# Side-chain changes in a minibinder against a hydrogenase maturation protease

The target was a hydrogenase maturation protease from Actinomycetota.

Target sequence: MTTRILVAGIGNIFLGDDGFGSEVVRNAELPQDDPTVQVIDYGIRGMHLAYDLLEEWDTLVLVDAVPSQGHPGTLHVFQADHDSSPEANGLDGHSMDPAAVFASLRALGGQPPYTVVVGCEAGSVQEGIGLTEPVAQAVPRAARAVEEIVAALHGATSPTAETGC

Starting binder sequence: NSKFIPLTEEDKKIAKELEELEVQIVKAKMSGTSSEESIERAIELLKRFYEKYKGKGVETFPDDLDEFIDDWEEEYRKVIEEKNQ

The two are predicted to dock like this:
Amino acid sequence: MTTRILVAGIGNIFLGDDGFGSEVVRNAELPQDDPTVQVIDYGIRGMHLAYDLLEEWDTLVLVDAVPSQGHPGTLHVFQADHDSSPEANGLDGHSMDPAAVFASLRALGGQPPYTVVVGCEAGSVQEGIGLTEPVAQAVPRAARAVEEIVAALHGATSPTAETGC
Amino acid sequence: NSKFIPLTEEDKKIAKELEELEVQIVKAKMSGTSSEESIERAIELLKRFYEKYKGKGVETFPDDLDEFIDDWEEEYRKVIEEKNQ
Repeated sequence: MTTRILVAGIGNIFLGDDGFGSEVVRNAELPQDDPTVQVIDYGIRGMHLAYDLLEEWDTLVLVDAVPSQGHPGTLHVFQADHDSSPEANGLDGHSMDPAAVFASLRALGGQPPYTVVVGCEAGSVQEGIGLTEPVAQAVPRAARAVEEIVAALHGATSPTAETGC
Repeated sequence: NSKFIPLTEEDKKIAKELEELEVQIVKAKMSGTSSEESIERAIELLKRFYEKYKGKGVETFPDDLDEFIDDWEEEYRKVIEEKNQ
């Protein structure tokens, strides 16, 4: 059986660079006719994402803006469940952050699946519409990273694949 | 071209209402009650944002109104159709 993957863009499109996740998933070229891959632009709908995670998913690929560490537009790819002390403390402090979604999911009686985060350091989260130039320039790179992550997850579930190195 | 457009105070209130409508829509799904009015209100507010900001060079809104609305309505249209059946 192929890994069942949800690719979710989240973030508040009304808070500048916090709209990054929505923009990335709108630009990612992923299989549209593959029932094991769902790509959804959640945007401000964090509760709806939590509700959808009540279904069984093998992997969540979450695309979101993260707090800046001084280099807006820099991409970080990490596992949410096992990166409790990454150099980038990037998941805490933003509205619509993964912690709030997972807290809502647990309140609904669910548990988060294995989660890979594709995060971009935000330049500005002022109230407004539009991405800053460094973050906008990261969108195509993040879309490619998402595509590669999904392809790798499907390749890893192949019964004939040997991944010895 | 400008890539960032600040929200007016009125727009900030509308953005907050959209967040609240999202919560109401999910709660209605969980309790098996109607969410049609909340979905229609959310779509109305999104159309107002789109009409106000379209053509101003922001990447978040496509230039084609029908395509923009279809992106957001598709998720909610299923709820409306299930309700009417």

No experimental measurements were used, and all structures and effects on binding are computational predictions.

1. Asp64Ser was predicted to leave binding to the target essentially unchanged. In the binder's third helix, Asp64 had made no stable contact, and serine only grazed the target's Ser22, Arg26 and Asp41. The position seemed to contribute little, and the starting design remained the current lead.

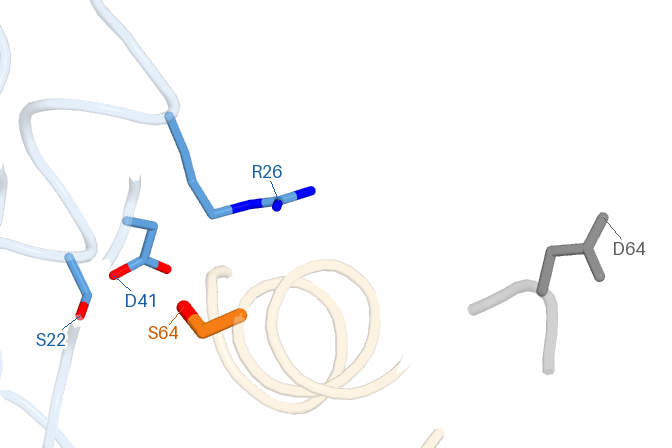
Asp64Ser is shown near target Ser22, Arg26 and Asp41, with the old side chain gray, the new one orange and target residues blue. In every panel, a dashed line is a polar contact in that particular model; the description keeps to bonds found in a majority of the models.

2. For the Leu18Ser variant, the predicted affinity declined. Leu18, in the first helix, had rested against the target's Phe14, whereas the serine candidate could not be placed reliably. A small polar side chain probably made a poor cover for the aromatic ring, and leucine was retained.

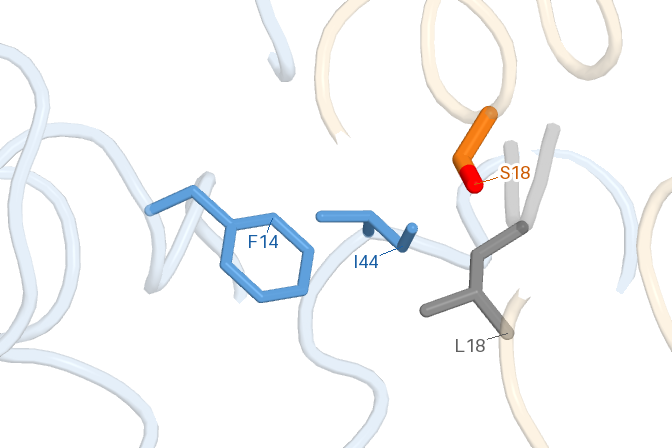
Leu18Ser is shown with target Phe14 and Ile44.

3. In this model, Ala15Trp appeared to leave the binder worse at binding the target. Like the alanine, this first-helix tryptophan touched target Phe14, and it also reached Ile44. However, the binder's Leu18 lost Phe14 and its Glu19 lost a hydrogen bond to target Asn12. The bulky ring may have crowded out its neighbours, and the change was dropped.

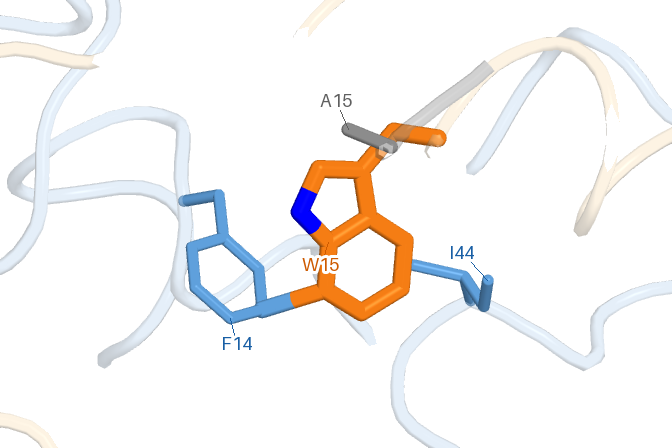
Ala15Trp is shown with target Phe14 and Ile44.

4. Together, Leu7Pro, Leu18Met and Glu19Ser appeared highly detrimental to predicted binding, and no dependable binding arrangement emerged. Leu7, in the binder's N-terminal loop, had lain along target Glu127 to Ile129 and formed a backbone hydrogen bond with Glu127. Proline lacks an amide hydrogen and could have disturbed that pairing, but the binder's contacts from Leu18 to target Phe14 and from Glu19 to target Asn12 were also at stake. No single change could be blamed, and none was kept.

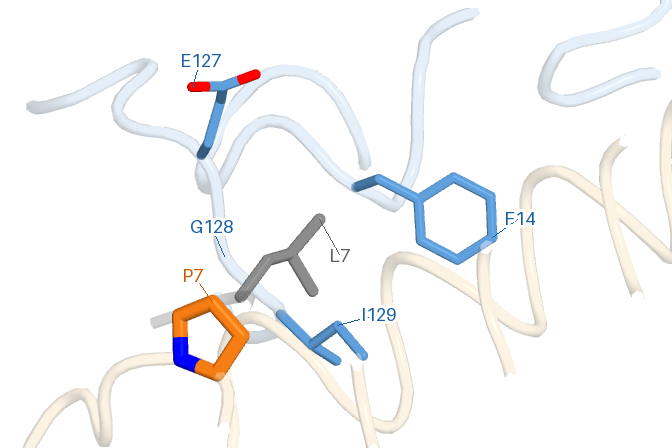
Leu7Pro, overlaid on the earlier design's pose, is shown with target Phe14, Glu127, Gly128 and Ile129.

5. Predicted binding of the target after Glu22Asp, Thr60Gly and Phe68Tyr improved greatly. In the first helix, Glu22 had touched target Arg45 and His48 and hydrogen-bonded to the His48 backbone. The shorter aspartate bonded to the backbone of Gly46, Met47 and His48, and to the His48 side chain. This suits a carboxylate, which can accept hydrogen bonds from the exposed amides where a helix begins. Loop residue 60 exchanged its contact with target Ile13 for glancing ones with Glu23 and Leu131. In the third helix, Tyr68 brushed target Ile13, Arg26 and Asp41 to Ile44, where phenylalanine had held no stable contact. Credit could not be divided from this candidate alone, which became the current lead with all three changes.

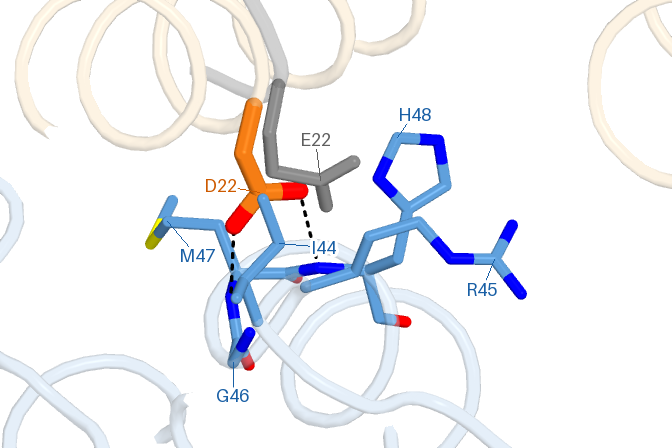
Glu22Asp is shown with target Ile44, Arg45, Gly46, Met47 and His48.

6. Asp71Glu left predicted binding about the same. Asp71, in the third helix, had formed a salt bridge with target Arg26, while the longer glutamate found no lasting partner. That bridge therefore seemed dispensable, although the current lead kept its aspartate.

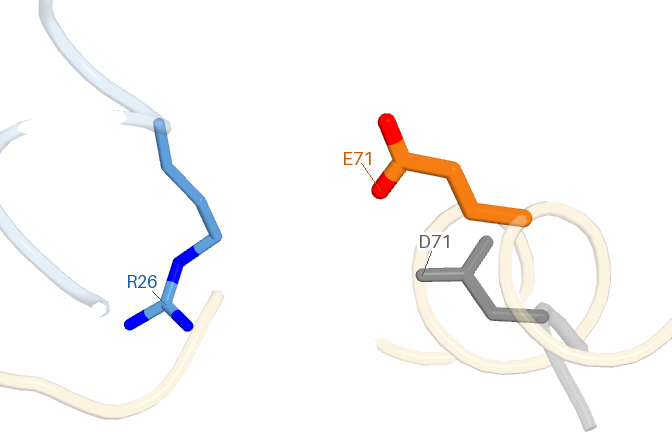
Asp71Glu is shown with target Arg26.

7. For the candidate combining Lys3Tyr, Asp22Ile and Phe61Ile, the predicted affinity fell sharply. Isoleucine at binder position 22 touched target Ile44 but made none of the aspartate's hydrogen bonds. In the loop before the third helix, Ile61 gave up the phenylalanine's contacts with target Ile13 and Ile129, while position 3 stayed marginal. Either loss could have mattered, and the candidate was set aside.

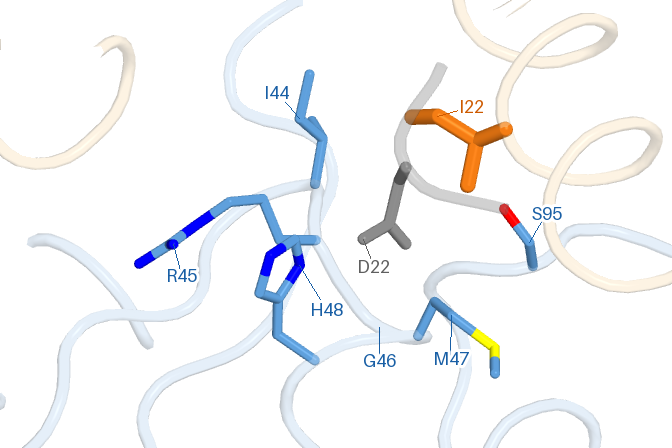
Asp22Ile is shown with target Ile44 to His48 and Ser95.

8. In this model, Lys12Met, Asp22Asn and Val26Phe appeared to leave the binder much worse at binding the target. All lay in the first helix. Met12 still touched target Glu127 but could not form the lysine's salt bridge. Asn22 bonded to the backbone of target Ile44 instead of Gly46 to His48, suggesting that a neutral amide could not stand in for the carboxylate. Phe26 met the same target residues as valine: Met47, His48, Tyr51 and Leu108. The effects could not be separated, and the current lead stood.

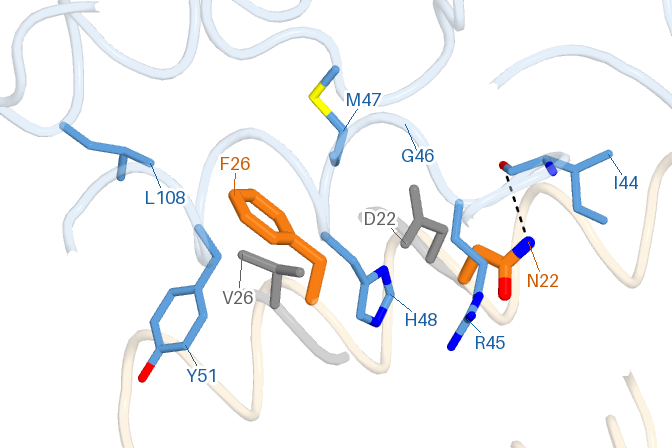
Asp22Asn and Val26Phe are shown with target Ile44 to His48, Tyr51 and Leu108.

9. Asp22Tyr, Tyr68Gln and Glu75Asp appeared strongly unfavorable to computed binding. Tyr22 leaned on target Ile44 and Arg45 without the aspartate's hydrogen bonds. In the third helix, Gln68 kept only a faint contact with target Arg26, and Asp75 lost the glutamate's hydrogen bond to target His48. With both helices giving up contacts, the cause was ambiguous, and nothing was carried forward.

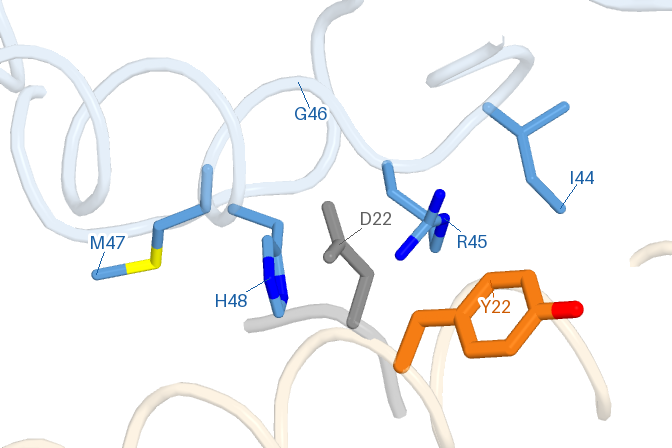
Asp22Tyr is shown with target Ile44 to His48.

10. Predicted binding after Asp22Glu, a return to the starting residue, deteriorated. Glutamate still bonded to the backbone of target Met47 and His48, but not to Gly46 or the His48 side chain. The binder's Leu18 and Ile25 also lost touch with target Ile44 and His48, respectively. Since the charge was the same, this single change suggested that the aspartate's shorter reach fitted the site better, and Asp22 was retained.

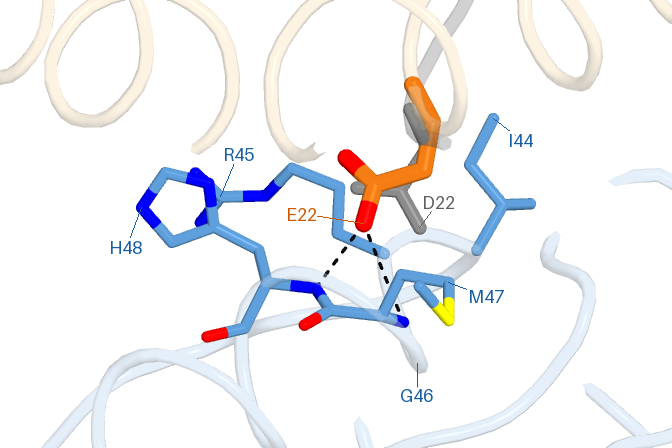
Asp22Glu is shown with target Ile44 to His48.

11. Asp22Tyr on its own greatly weakened predicted binding to the target. The ring lay against target Arg45, and the hydrogen bonds to Gly46, Met47 and His48 disappeared. New contacts from the binder's Tyr68 to target Asp41 and Glu75 to target His48 did not compensate. Bulk was apparently no substitute for a compact charged acceptor, and the change was discarded.

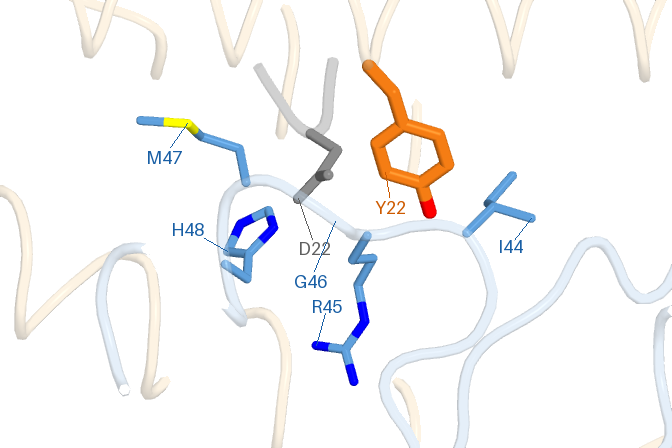
Asp22Tyr is shown as a single change beside target Ile44 to His48.

12. For the Leu18Ile, Val23Asn and Glu75Asp variant, the modelled affinity declined steeply. In the first helix, Ile18 kept target Ile44 but lost Phe14, and polar Asn23 only skimmed target Met47, against which valine had rested. Asp75 traded the hydrogen bond to target His48 for a salt bridge with Arg45. The binder's Glu19 and Asp22 also lost their bonds to target Asn12 and Gly46, respectively. A loosened first helix may have outweighed the new bridge, and the current lead was unchanged.

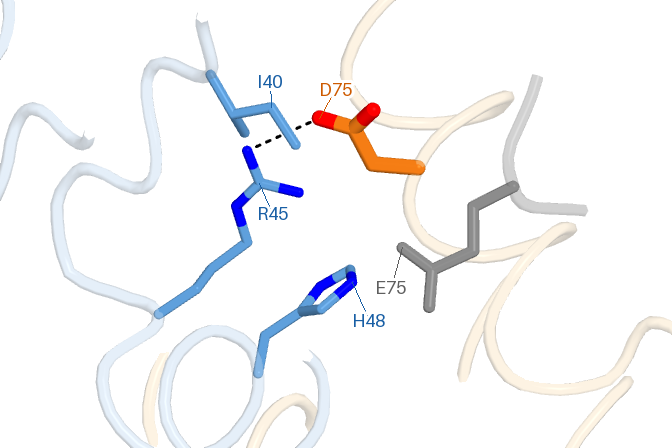
Glu75Asp, with the old binder overlaid on the new pose, is shown near target Ile40, Arg45 and His48.

13. In this model, Trp72Tyr appeared to leave the binder far better at binding the target. The third-helix tryptophan had lain against target Arg45, whereas tyrosine contacted both Arg45 and His48. One turn away, the binder's Tyr68 gained hydrogen bonds to target Ser22 and Asp41. The smaller ring may have let the helix seat more closely, even though binder Glu67 came near the like-charged target Asp41 and binder Tyr53 left target Ile129. This candidate became the current lead.

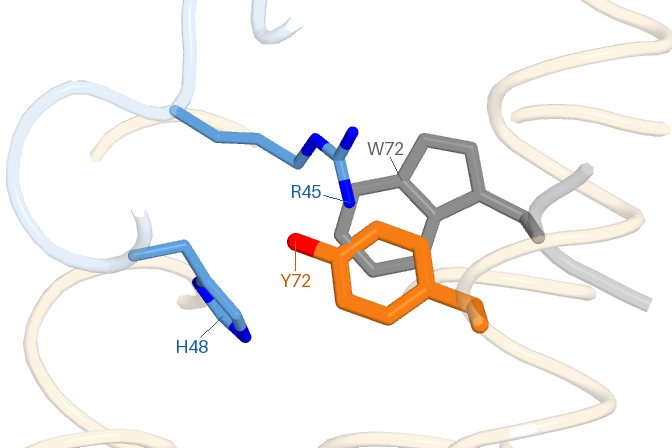
Trp72Tyr is shown with target Arg45 and His48.

14. Phe4Tyr, Ile5Thr and Leu7Glu appeared very damaging to predicted binding. These N-terminal residues had followed target Gln126 to Gly130, with backbone hydrogen bonds from Ile5 to target Ile129 and from Leu7 to target Glu127. Afterwards, Tyr4 and Thr5 scarcely reached that loop, Glu7 had no stable contact, and the binder shifted. The segment probably needed its hydrophobic side chains, and Glu7 may also have been repelled by target Glu127. The changes were not adopted.

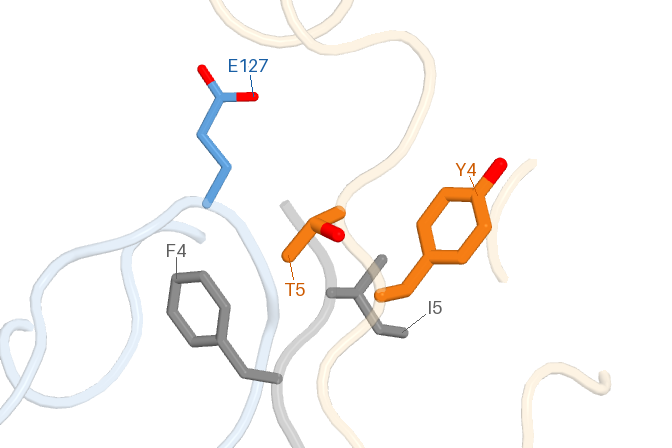
Phe4Tyr and Ile5Thr, with the old binder overlaid on the new pose, are shown near target Glu127.

15. Computed binding after Tyr68Ile, Asp71Val and Tyr72His deteriorated markedly. Ile68 lost the tyrosine's hydrogen bonds and its contacts with target Ile13, Asp41 and Gly43. Val71 could not keep the salt bridge that Asp71 by then made with target Arg45, and His72 held neither Arg45 nor His48. The binder moved on the target, suggesting that this face of the third helix collectively helped to position it. The current lead was kept.

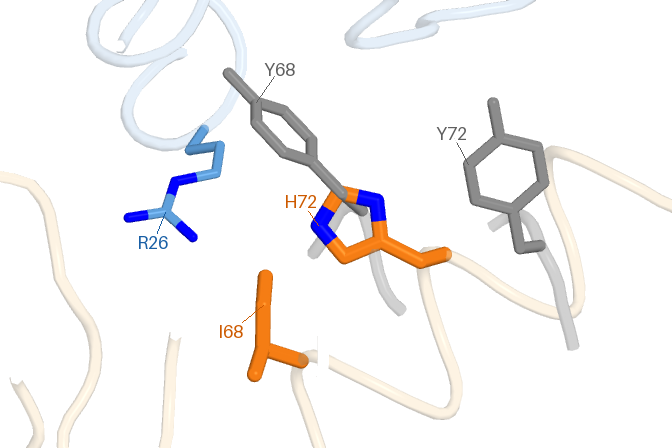
Tyr68Ile and Tyr72His, with the old binder overlaid on the new pose, are shown with target Arg26.

16. Glu67Lys had little effect on predicted binding. Glu67, in the third helix, had formed a salt bridge with target Arg26 while sitting near the like-charged Asp41, and lysine engaged neither. Losing an attraction and a repulsion together may have balanced out, and the change was not taken up.

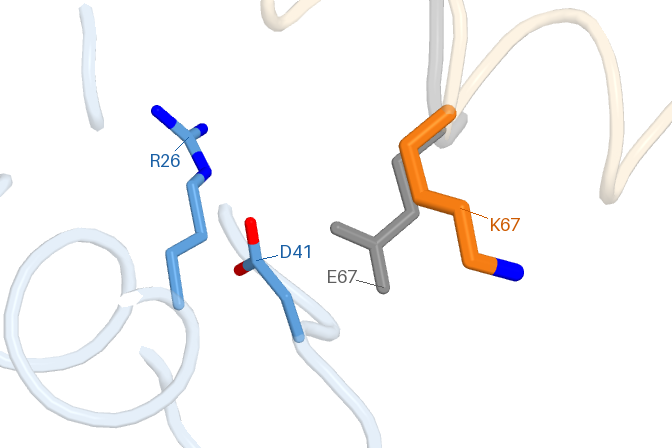
Glu67Lys is shown with target Arg26 and Asp41.

17. For the Ser2Pro variant, the predicted affinity held steady. Ser2, near the binder's N-terminus, had touched target Thr132, and proline made no persistent contact. This outlying interaction seemed to matter little, and serine stayed in the current lead.

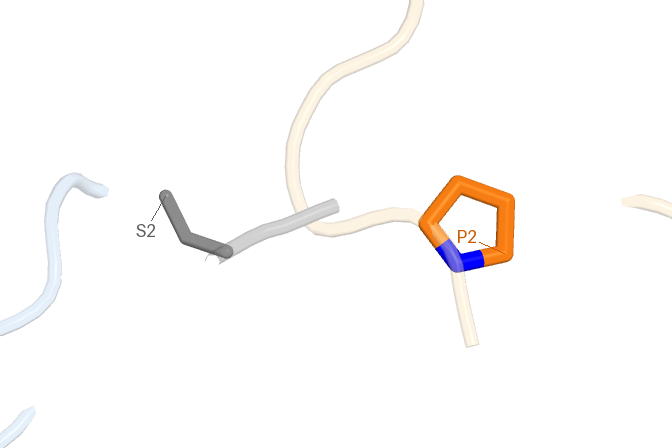
Ser2Pro is shown with the old binder overlaid on the new pose and no target residue close enough to be drawn.

18. In this model, Glu59Leu appeared to leave the binder no better or worse at binding the target. In the loop before the third helix, glutamate had only grazed target Glu23, whereas leucine settled against Glu23 and Leu131. The added contacts did not explain the flat outcome, and the change was not retained.

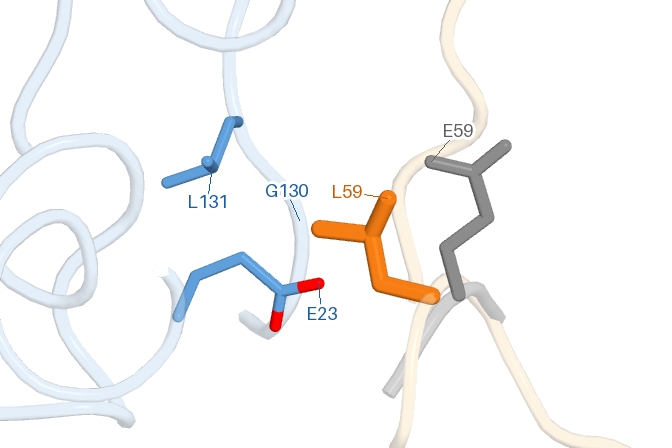
Glu59Leu is shown with target Glu23, Gly130 and Leu131.

The best design overall was candidate 13, which carried Glu22Asp, Thr60Gly, Phe68Tyr and Trp72Tyr. It was predicted to bind far better than the starting design, with a confidently modelled interface.

Final binder sequence: NSKFIPLTEEDKKIAKELEELDVQIVKAKMSGTSSEESIERAIELLKRFYEKYKGKGVEGFPDDLDEYIDDYEEEYRKVIEEKNQ

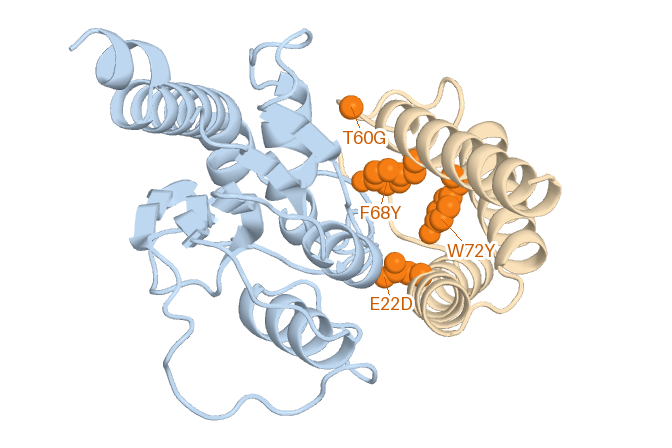
The final complex is shown with the target pale blue, the binder pale orange and the side chains that differ from the start as orange spheres.

The predictions favored, most clearly, aspartate at binder position 22, bonded to target Gly46 to His48. Glutamate and tyrosine were each poorer there, and isoleucine and asparagine appeared only in poorer combinations. Tyrosine was preferred to tryptophan at binder position 72, against target Arg45 and His48. The binder's Tyr68 bonded to target Ser22 and Asp41, although its contribution was never isolated.

Around this polar centre, the predictions favored a small residue at binder position 15 and leucine at 18, near target Phe14 and Ile44. The binder's hydrophobic Val23, Val26 and Met30 covered the patch formed by target Met47, Tyr51, Leu54 and Leu108, and its Phe4, Ile5 and Leu7 followed the target loop from Gln126 to Gly130. The changes to avoid were bulk at binder positions 15 and 22, a small polar residue at 18, a more polar N-terminal segment, and replacing the two third-helix tyrosines together with Asp71. Single changes at binder positions 2, 59, 64, 67 and 71 made little predicted difference, even when they removed a salt bridge.